The target, lactoylglutathione lyase from Bacteroides (possibly a single domain of it): MLENARFHHIGFAVNDIEKVKPEYVAGGYVVSETVIEPIQKVYVAYACREGFPTVELLQPLDETSPIVKILAKNGPTPYHICYAVDDIDEAMQELRARKFMPLAKPIPGHGLDDALMVFMFKKNVGLVQLAQIKE

The starting design, an 84-residue minibinder: DDEDLFDLLERFIERMSSYVRSEDAEPKALKKFFKELKAEYEEEYRNSDADPEVKEEVEEMLEDFEEYLEDTYIDDEELEEERR

This is the structural model for those sequences.
Amino acid sequence: MLENARFHHIGFAVNDIEKVKPEYVAGGYVVSETVIEPIQKVYVAYACREGFPTVELLQPLDETSPIVKILAKNGPTPYHICYAVDDIDEAMQELRARKFMPLAKPIPGHGLDDALMVFMFKKNVGLVQLAQIKE
Amino acid sequence: DDEDLFDLLERFIERMSSYVRSEDAEPKALKKFFKELKAEYEEEYRNSDADPEVKEEVEEMLEDFEEYLEDTYIDDEELEEERR
Repeated sequence: MLENARFHHIGFAVNDIEKVKPEYVAGGYVVSETVIEPIQKVYVAYACREGFPTVELLQPLDETSPIVKILAKNGPTPYHICYAVDDIDEAMQELRARKFMPLAKPIPGHGLDDALMVFMFKKNVGLVQLAQIKE
Repeated sequence: DDEDLFDLLERFIERMSSYVRSEDAEPKALKKFFKELKAEYEEEYRNSDADPEVKEEVEEMLEDFEEYLEDTYIDDEELEEERR
């Protein structure tokens, strides 16, 4: 699956990014400024530490956010993995052949310097995100 | 043909995604809009001349998408009421 993909981040839903950032900083992560993803209806911040998986912290923008329900049921929780790919259309086609379904057309991710992003869904696998980030 | 059916699925997903991203996307309104849109697209799906295996695949993908939307946006209490 995705022969040329690279790991990018684990998406981690939280209730309040600003309350979580200090714990990551204490753990040696460098945490980005919080930005708004209005189309995805979330706030995001990226926690990075060399040699460790990058964590995308996501907070609901409002009650219409796609992460409200999972937070209510589980509390803070990881809920997707993002892969960096060179060509998002080609990667989407590979996943489509494996019966993944795009949840929308690719959109720019403000927290990723406007790299195109898309969520792909398959029942019993869950959410896989693609971000077009060339090496 | 087979590619026409995947194009239909893609159009359905795009219209639903545009709706859930709009300010009109309340849980009960979302469920109603989904049912109305699905009914519209099922007519085209039923009349498609695509390969039976492709029709089955697209049908499964539509069901999985519906389940994703329900799990993500619709209150569990509303889901129980609709299933009765």

The site on the target combined a hydrophobic patch, formed by Met101, Leu103 and Phe121, with basic residues including Lys69, Arg96, Lys99 and Lys123. The binder faced it mainly with its first and third helices. All structures and binding effects described here were model predictions, and experiments might show otherwise.

## Trial 1: F6W+D76E

Binder Phe6, in the first helix, rested against target Arg96, while Asp76, in the fourth, formed salt bridges with target Lys69 and Lys73. The predicted outcome of F6W+D76E was no real change in binding, and the starting design remained the incumbent. Trp6 only grazed Arg96, and Glu76 made no lasting contact. New salt bridges, from binder Glu14 to target Lys105 and binder Glu78 to target Lys69, may have compensated.

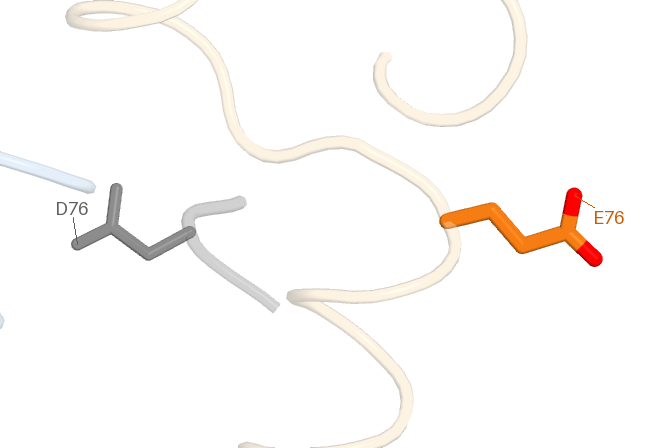
D76E, with the old binder laid onto the new pose and no target residue near enough to draw; close-ups show old side chains in gray, new ones in orange and target residues in blue. Each close-up shows one of several predicted models, with close polar atoms joined by dashes; the discussion ignores those that don't recur across predictions.

## Trial 2: E3A+Y68F

Binder Glu3 had no steady partner, whereas Tyr68, in the third helix, lay against target Leu103 and Phe121. E3A+Y68F was predicted to be on par with the incumbent and was not kept. Ala3 also stayed clear of the target. Phe68 preserved the packing and reached target Leu127, suggesting that the ring mattered more than its hydroxyl.

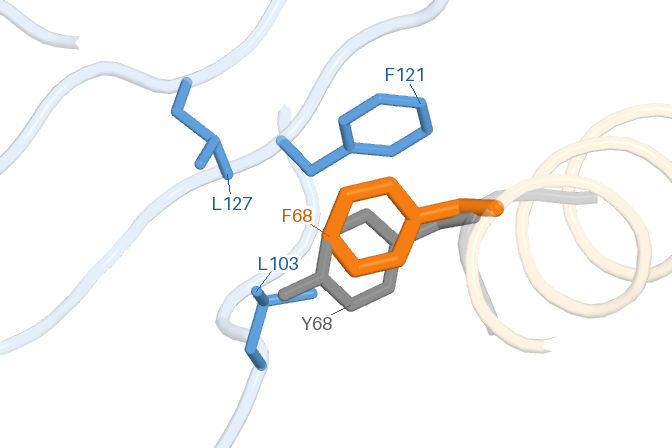
Y68F beside target Leu103, Phe121 and Leu127.

## Trial 3: F65Q

Binder Phe65, in the third helix, covered target Met101 and Leu103. Versus the incumbent, F65Q was expected to bind equally well, so phenylalanine stayed. Gln65 lay against Met101 and target Phe121 and hydrogen-bonded to the latter's backbone. That bond may have offset the lost hydrophobic contact with Leu103.

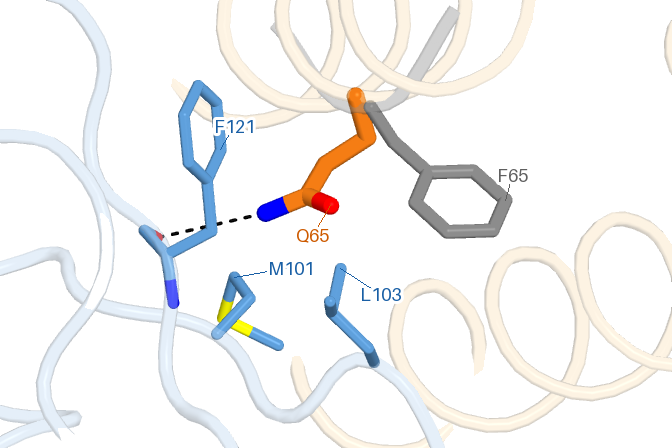
F65Q with target Met101, Leu103 and Phe121.

## Trial 4: I74Y

Binder Ile74, in a loop, hydrogen-bonded through its backbone to target Lys69. With I74Y, the modelled binder held the target just as firmly, and the incumbent stood. Tyr74 made the same bond, as was reasonable for an interaction that did not involve the side chain.

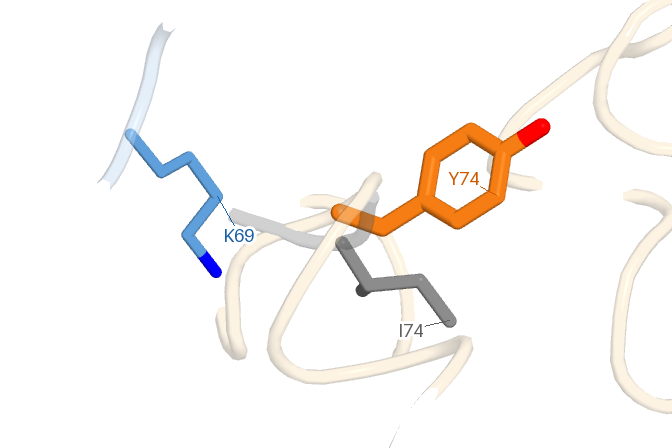
I74Y next to target Lys69.

## Trial 5: D76N

D76N removed the charge with which binder Asp76 paired with target Lys69 and Lys73. Its computed effect on binding was neutral, and it was set aside. Asn76 merely brushed the lysines. As in trial 1, these salt bridges appeared dispensable, perhaps because exposed ion pairs gain little over contact with water.

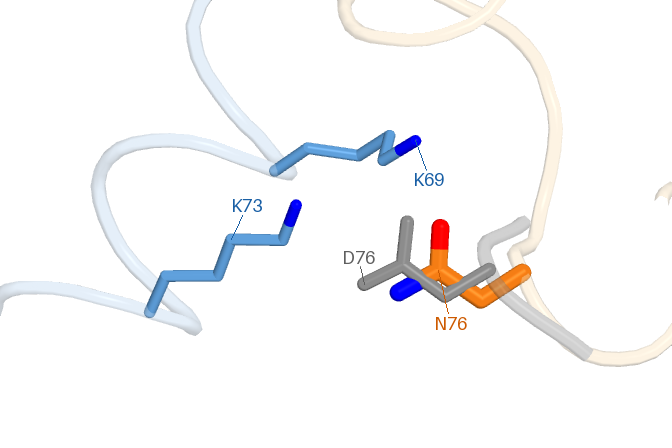
D76N with target Lys69 and Lys73.

## Trial 6: I13L

Binder Ile13, in the first helix, sat against target Met101 and Leu103. I13L brought no real change in predicted binding and was not adopted. Leu13 retained only Met101, while binder Asp7 gained a salt bridge to target Arg96. Small losses and gains probably cancelled.

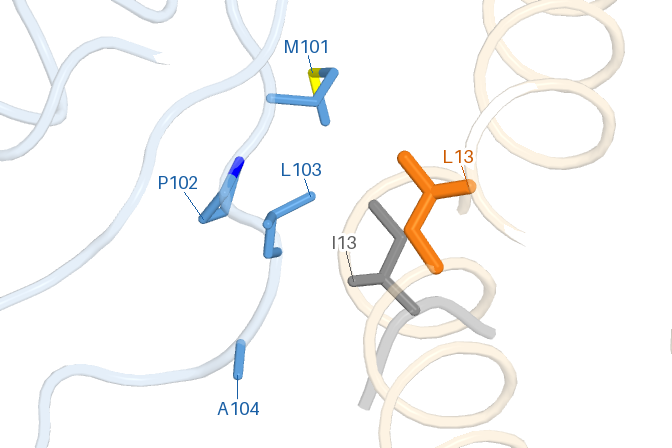
I13L facing target Met101, Pro102, Leu103 and Ala104.

## Trial 7: M61R+Y68V

In the binder's third helix, Met61 touched target Met101, and Tyr68 touched target Leu103 and Phe121. M61R+Y68V was predicted to bind far more loosely than the incumbent and was discarded. No reliable pose emerged. Arginine brought positive charge toward a hydrophobic patch ringed by lysines, and valine lacked an aromatic ring's reach; either could have been responsible.

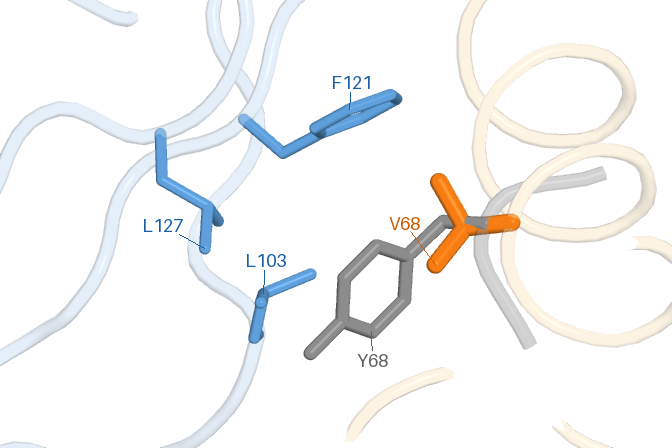
Y68V, with the variant laid onto the earlier design's pose, beside target Leu103, Phe121 and Leu127.

## Trial 8: E70D+Y73D

Near the end of the binder's third helix, the backbone of Glu70 bonded to target Lys69, and Tyr73 lay on target Pro66. Versus the incumbent, E70D+Y73D was computed to bind far worse and was dropped. The complex could not be modelled with confidence. Aspartate is a poor substitute for a ring against proline, and it also tends to weaken helices, but the mutations were not tested separately.

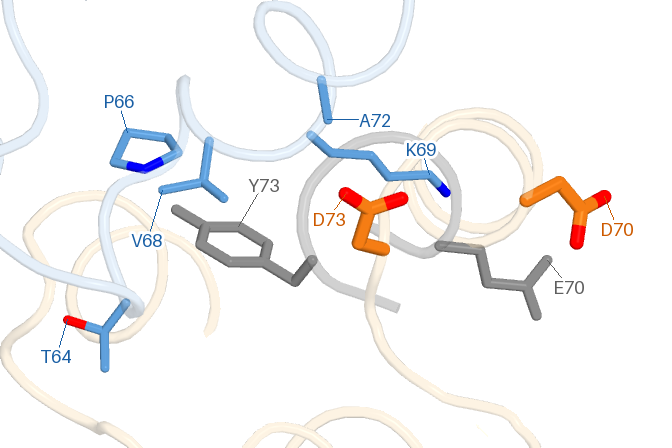
Y73D and E70D, with the variant laid onto the earlier design's pose, near target Thr64, Pro66, Val68, Lys69 and Ala72.

## Trial 9: F6Q

Binder Phe6 lay against target Arg96. With F6Q, the binder was expected to hold the target just as firmly, leaving the incumbent in place. Gln6 hydrogen-bonded to the arginine, so a polar contact apparently could stand in for the aromatic one.

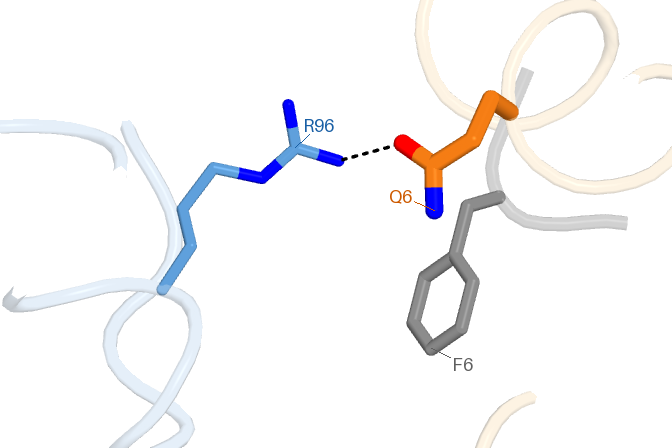
F6Q beside target Arg96.

## Trial 10: I13V+D51T

Binder Ile13 contacted target Met101 and Leu103, while Asp51, in a loop, had no steady contact. The predicted effect of I13V+D51T on binding was positive, and this variant became the incumbent. Val13 kept the same partners, and Thr51 stayed off the target. Binder Leu9 now reached Met101, and Glu10 reached target Arg96 and Pro102. The smaller valine may have let the helix settle closer, although a contribution from Thr51 could not be excluded.

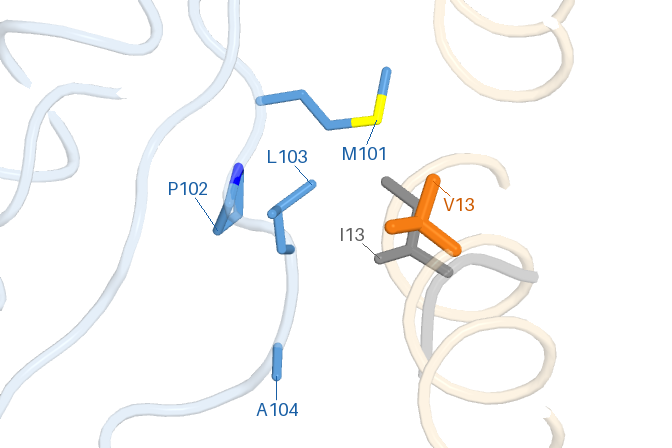
I13V with target Met101, Pro102, Leu103 and Ala104.

## Trial 11: E10N

In the new incumbent, binder Glu10 touched target Pro102 and formed a salt bridge with target Arg96. The modelled outcome of E10N was no real change in binding, and it was not retained. Asn10 only skimmed Pro102, while binder Phe6 took up contact with Arg96. This ion pair, too, seemed replaceable.

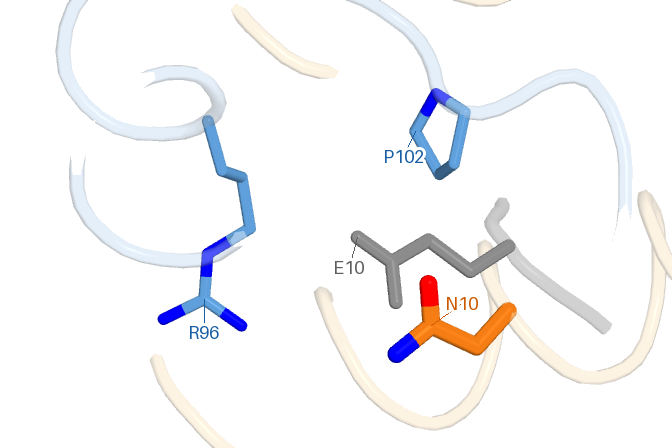
E10N near target Arg96 and Pro102.

## Trial 12: E14A+S17L

In the binder's first helix, Glu14 lay along target Ala104 and Lys105, and Ser17 hydrogen-bonded to the backbone of target Leu103. E14A+S17L was predicted to bind more loosely than the incumbent, which stayed. Ala14 lost touch with the target, and Leu17 leaned on Leu103 without the hydrogen bond. The added hydrophobic contact probably failed to repay the loss of the polar side chains.

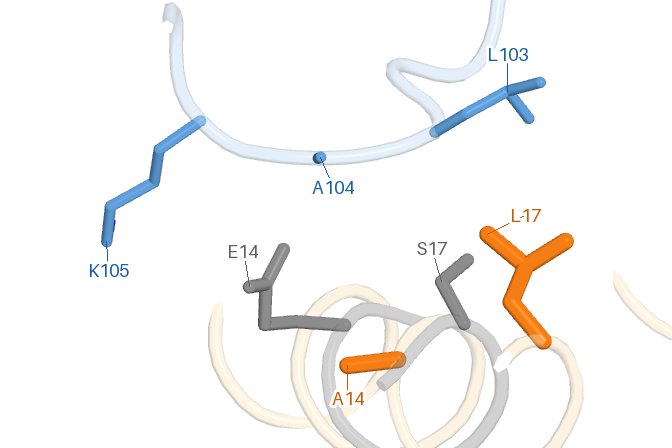
E14A and S17L with target Leu103, Ala104 and Lys105.

## Trial 13: T72N

Binder Thr72, in the third helix, rested on target Pro66. Versus the incumbent, T72N was expected to bind far worse and was rejected. Asn72 left the proline and only grazed target Lys69 and Ile70. Binder Asp71 switched its backbone bond from Lys69 to target Lys73, and Asp76 lost its salt bridge to Lys69. Threonine's methyl-bearing branch may have seated this whole end of the binder.

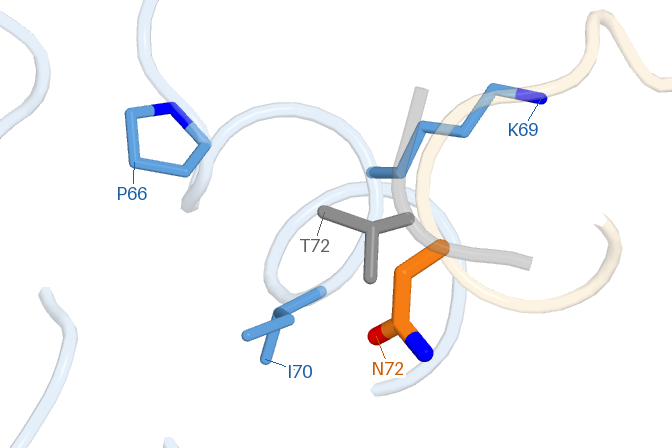
T72N among target Pro66, Lys69 and Ile70.

## Trial 14: E14I+D76P

Binder Glu14 touched target Ala104 and Lys105, and Asp76 paired with target Lys69 and Lys73. With E14I+D76P, the modelled binder held the target less firmly, so neither mutation was kept. Ile14 retained only Ala104, and Pro76 had no steady partner. Earlier replacements of Asp76 had been tolerated, which cast suspicion on the loss of glutamate beside Lys105, though proline could also have disturbed the fourth helix.

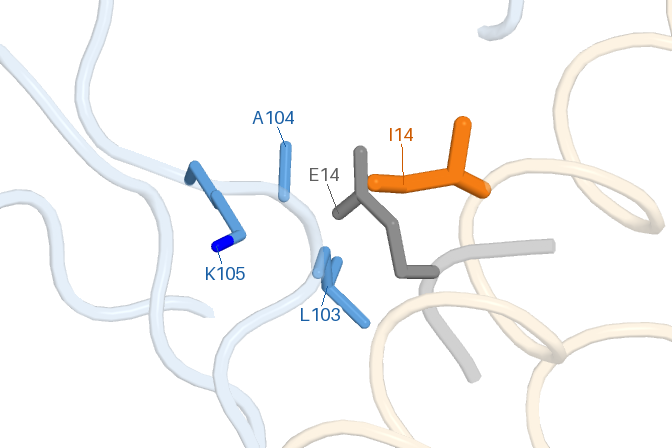
E14I near target Leu103, Ala104 and Lys105.

## Trial 15: V13T+R21M

Binder Val13 sat on target Met101 and Leu103, while Arg21, also in the first helix, touched target Ile39 and made a backbone hydrogen bond to target Lys41. The computed effect of V13T+R21M was negative, and the incumbent stood. Both new residues made only glancing contacts. Threonine resembles valine in shape but probably put an unwelcome hydroxyl on the hydrophobic patch; losing the arginine's contacts may have mattered as well.

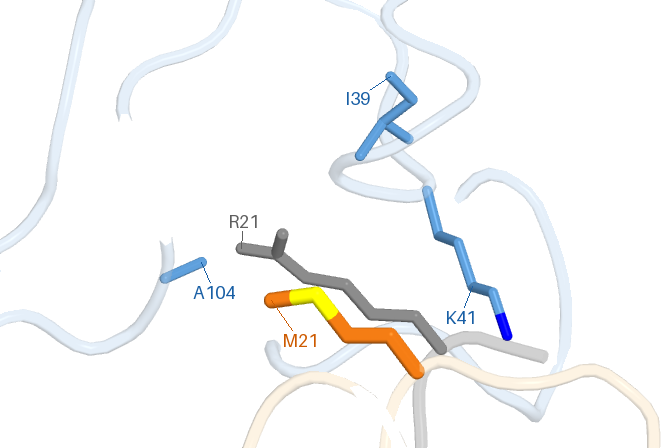
R21M with target Ile39, Lys41 and Ala104.

## Trial 16: S22A

Binder Ser22, in the loop after the first helix, just brushed target Lys41. S22A produced no real change in predicted binding and was not carried forward. Ala22 bonded to Lys41 through its backbone, while a few packing contacts lapsed elsewhere. The serine hydroxyl seemed to contribute little.

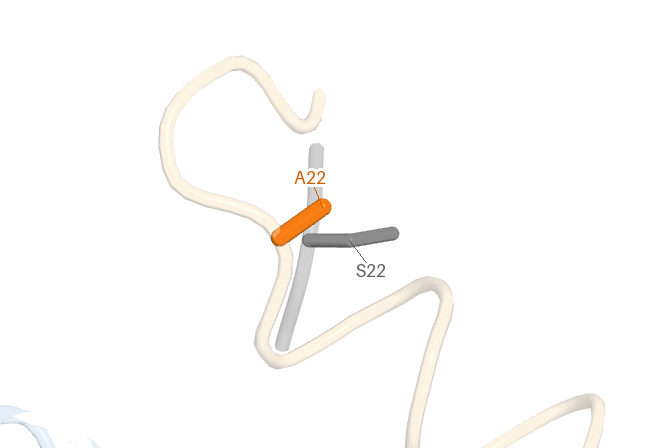
S22A, with no target residue near enough to draw.

## Trial 17: E57D

Binder Glu57, in the third helix, lay against target Lys99 and formed a salt bridge with it. E57D was predicted to bind far more tightly and became the incumbent. Asp57 still touched Lys99, but without the salt bridge. In the first helix, Phe6 met target Arg96, Val13 and Ser17 met target Ala104, and Glu10 lost its contacts. The shorter side chain may have allowed a better overall seating, but the contacts did not explain so large a gain.

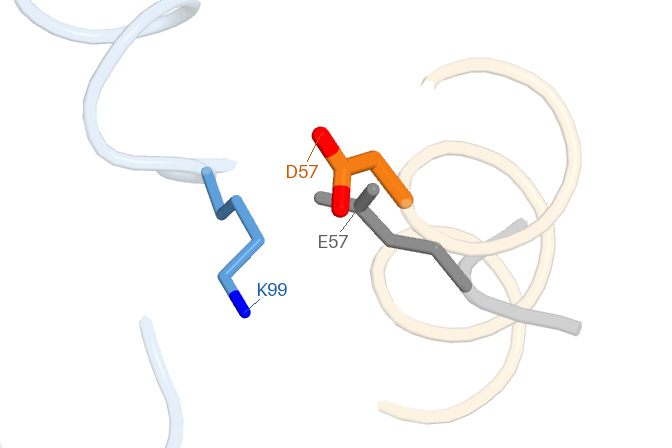
E57D beside target Lys99.

## Trial 18: F6Y

F6Y added a hydroxyl to binder Phe6, which rested on target Arg96. Versus the incumbent, it was computed to bind far worse and was discarded. Tyr6 made no lasting contact, binder Val13 and Ser17 left target Ala104, and binder Glu60 no longer lay against target Lys99. The mutation may have undone the seating reached in trial 17. Tryptophan and glutamine had been tolerated here in the starting design, so the sensitivity may have belonged to the newer pose.

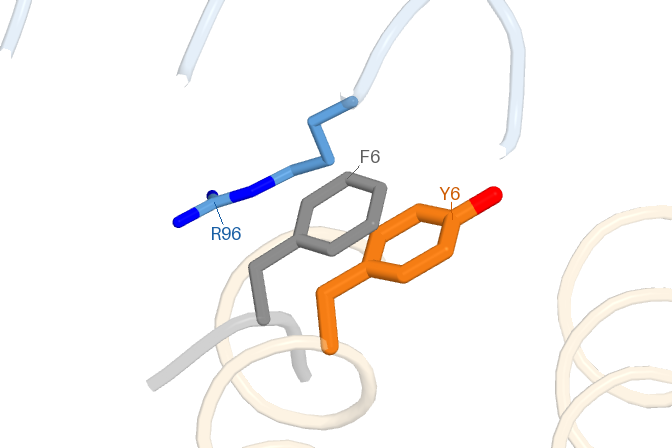
F6Y next to target Arg96.

## The final design

The best design carried I13V+D51T+E57D and was predicted to bind far better than the start, with a confidently modelled interface.

Its sequence: DDEDLFDLLERFVERMSSYVRSEDAEPKALKKFFKELKAEYEEEYRNSDATPEVKEDVEEMLEDFEEYLEDTYIDDEELEEERR

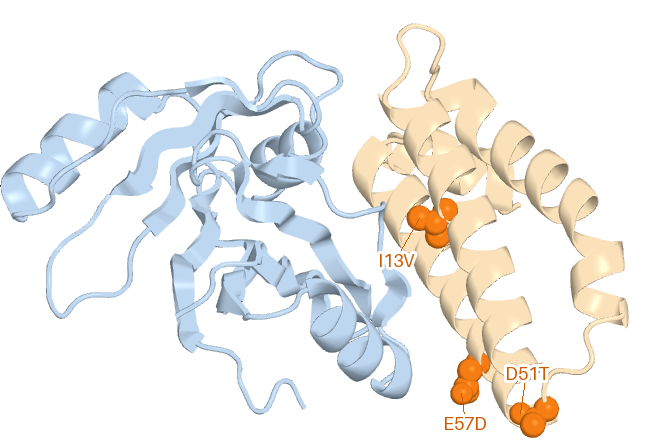
The final complex, with the target in pale blue, the binder in pale orange and the side chains that differ from the start as orange spheres.

The predictions favored a hydrophobic center, with binder Leu9, Val13, Met61, Phe65 and Tyr68 covering target Met101, Leu103 and Phe121. Position 13 suited an aliphatic residue, with valine in the best design, and position 68 suited an aromatic ring. Position 65 also accepted a glutamine that bonded to the target's backbone. On one flank, the predictions favored Thr72, and probably Tyr73, against target Pro66. On the other, they preferred aspartate to glutamate at position 57, beside target Lys99, and phenylalanine to tyrosine at position 6, against target Arg96.

Acidic binder residues lined the basic rim, including Glu14 near target Lys105, Glu60 near Lys99, and Asp64 and Glu67 near Lys123. Individual salt bridges, such as those of binder Glu10 and Asp76, were nevertheless expendable in the models. The clearest substitutions to avoid were asparagine at 72 and, in the final pose, tyrosine at 6. On the less certain evidence of paired mutations, the predictions also disfavored threonine at 13, nonpolar replacements at 14, 17 and 21, arginine at 61, valine at 68, and aspartate at 70 and 73.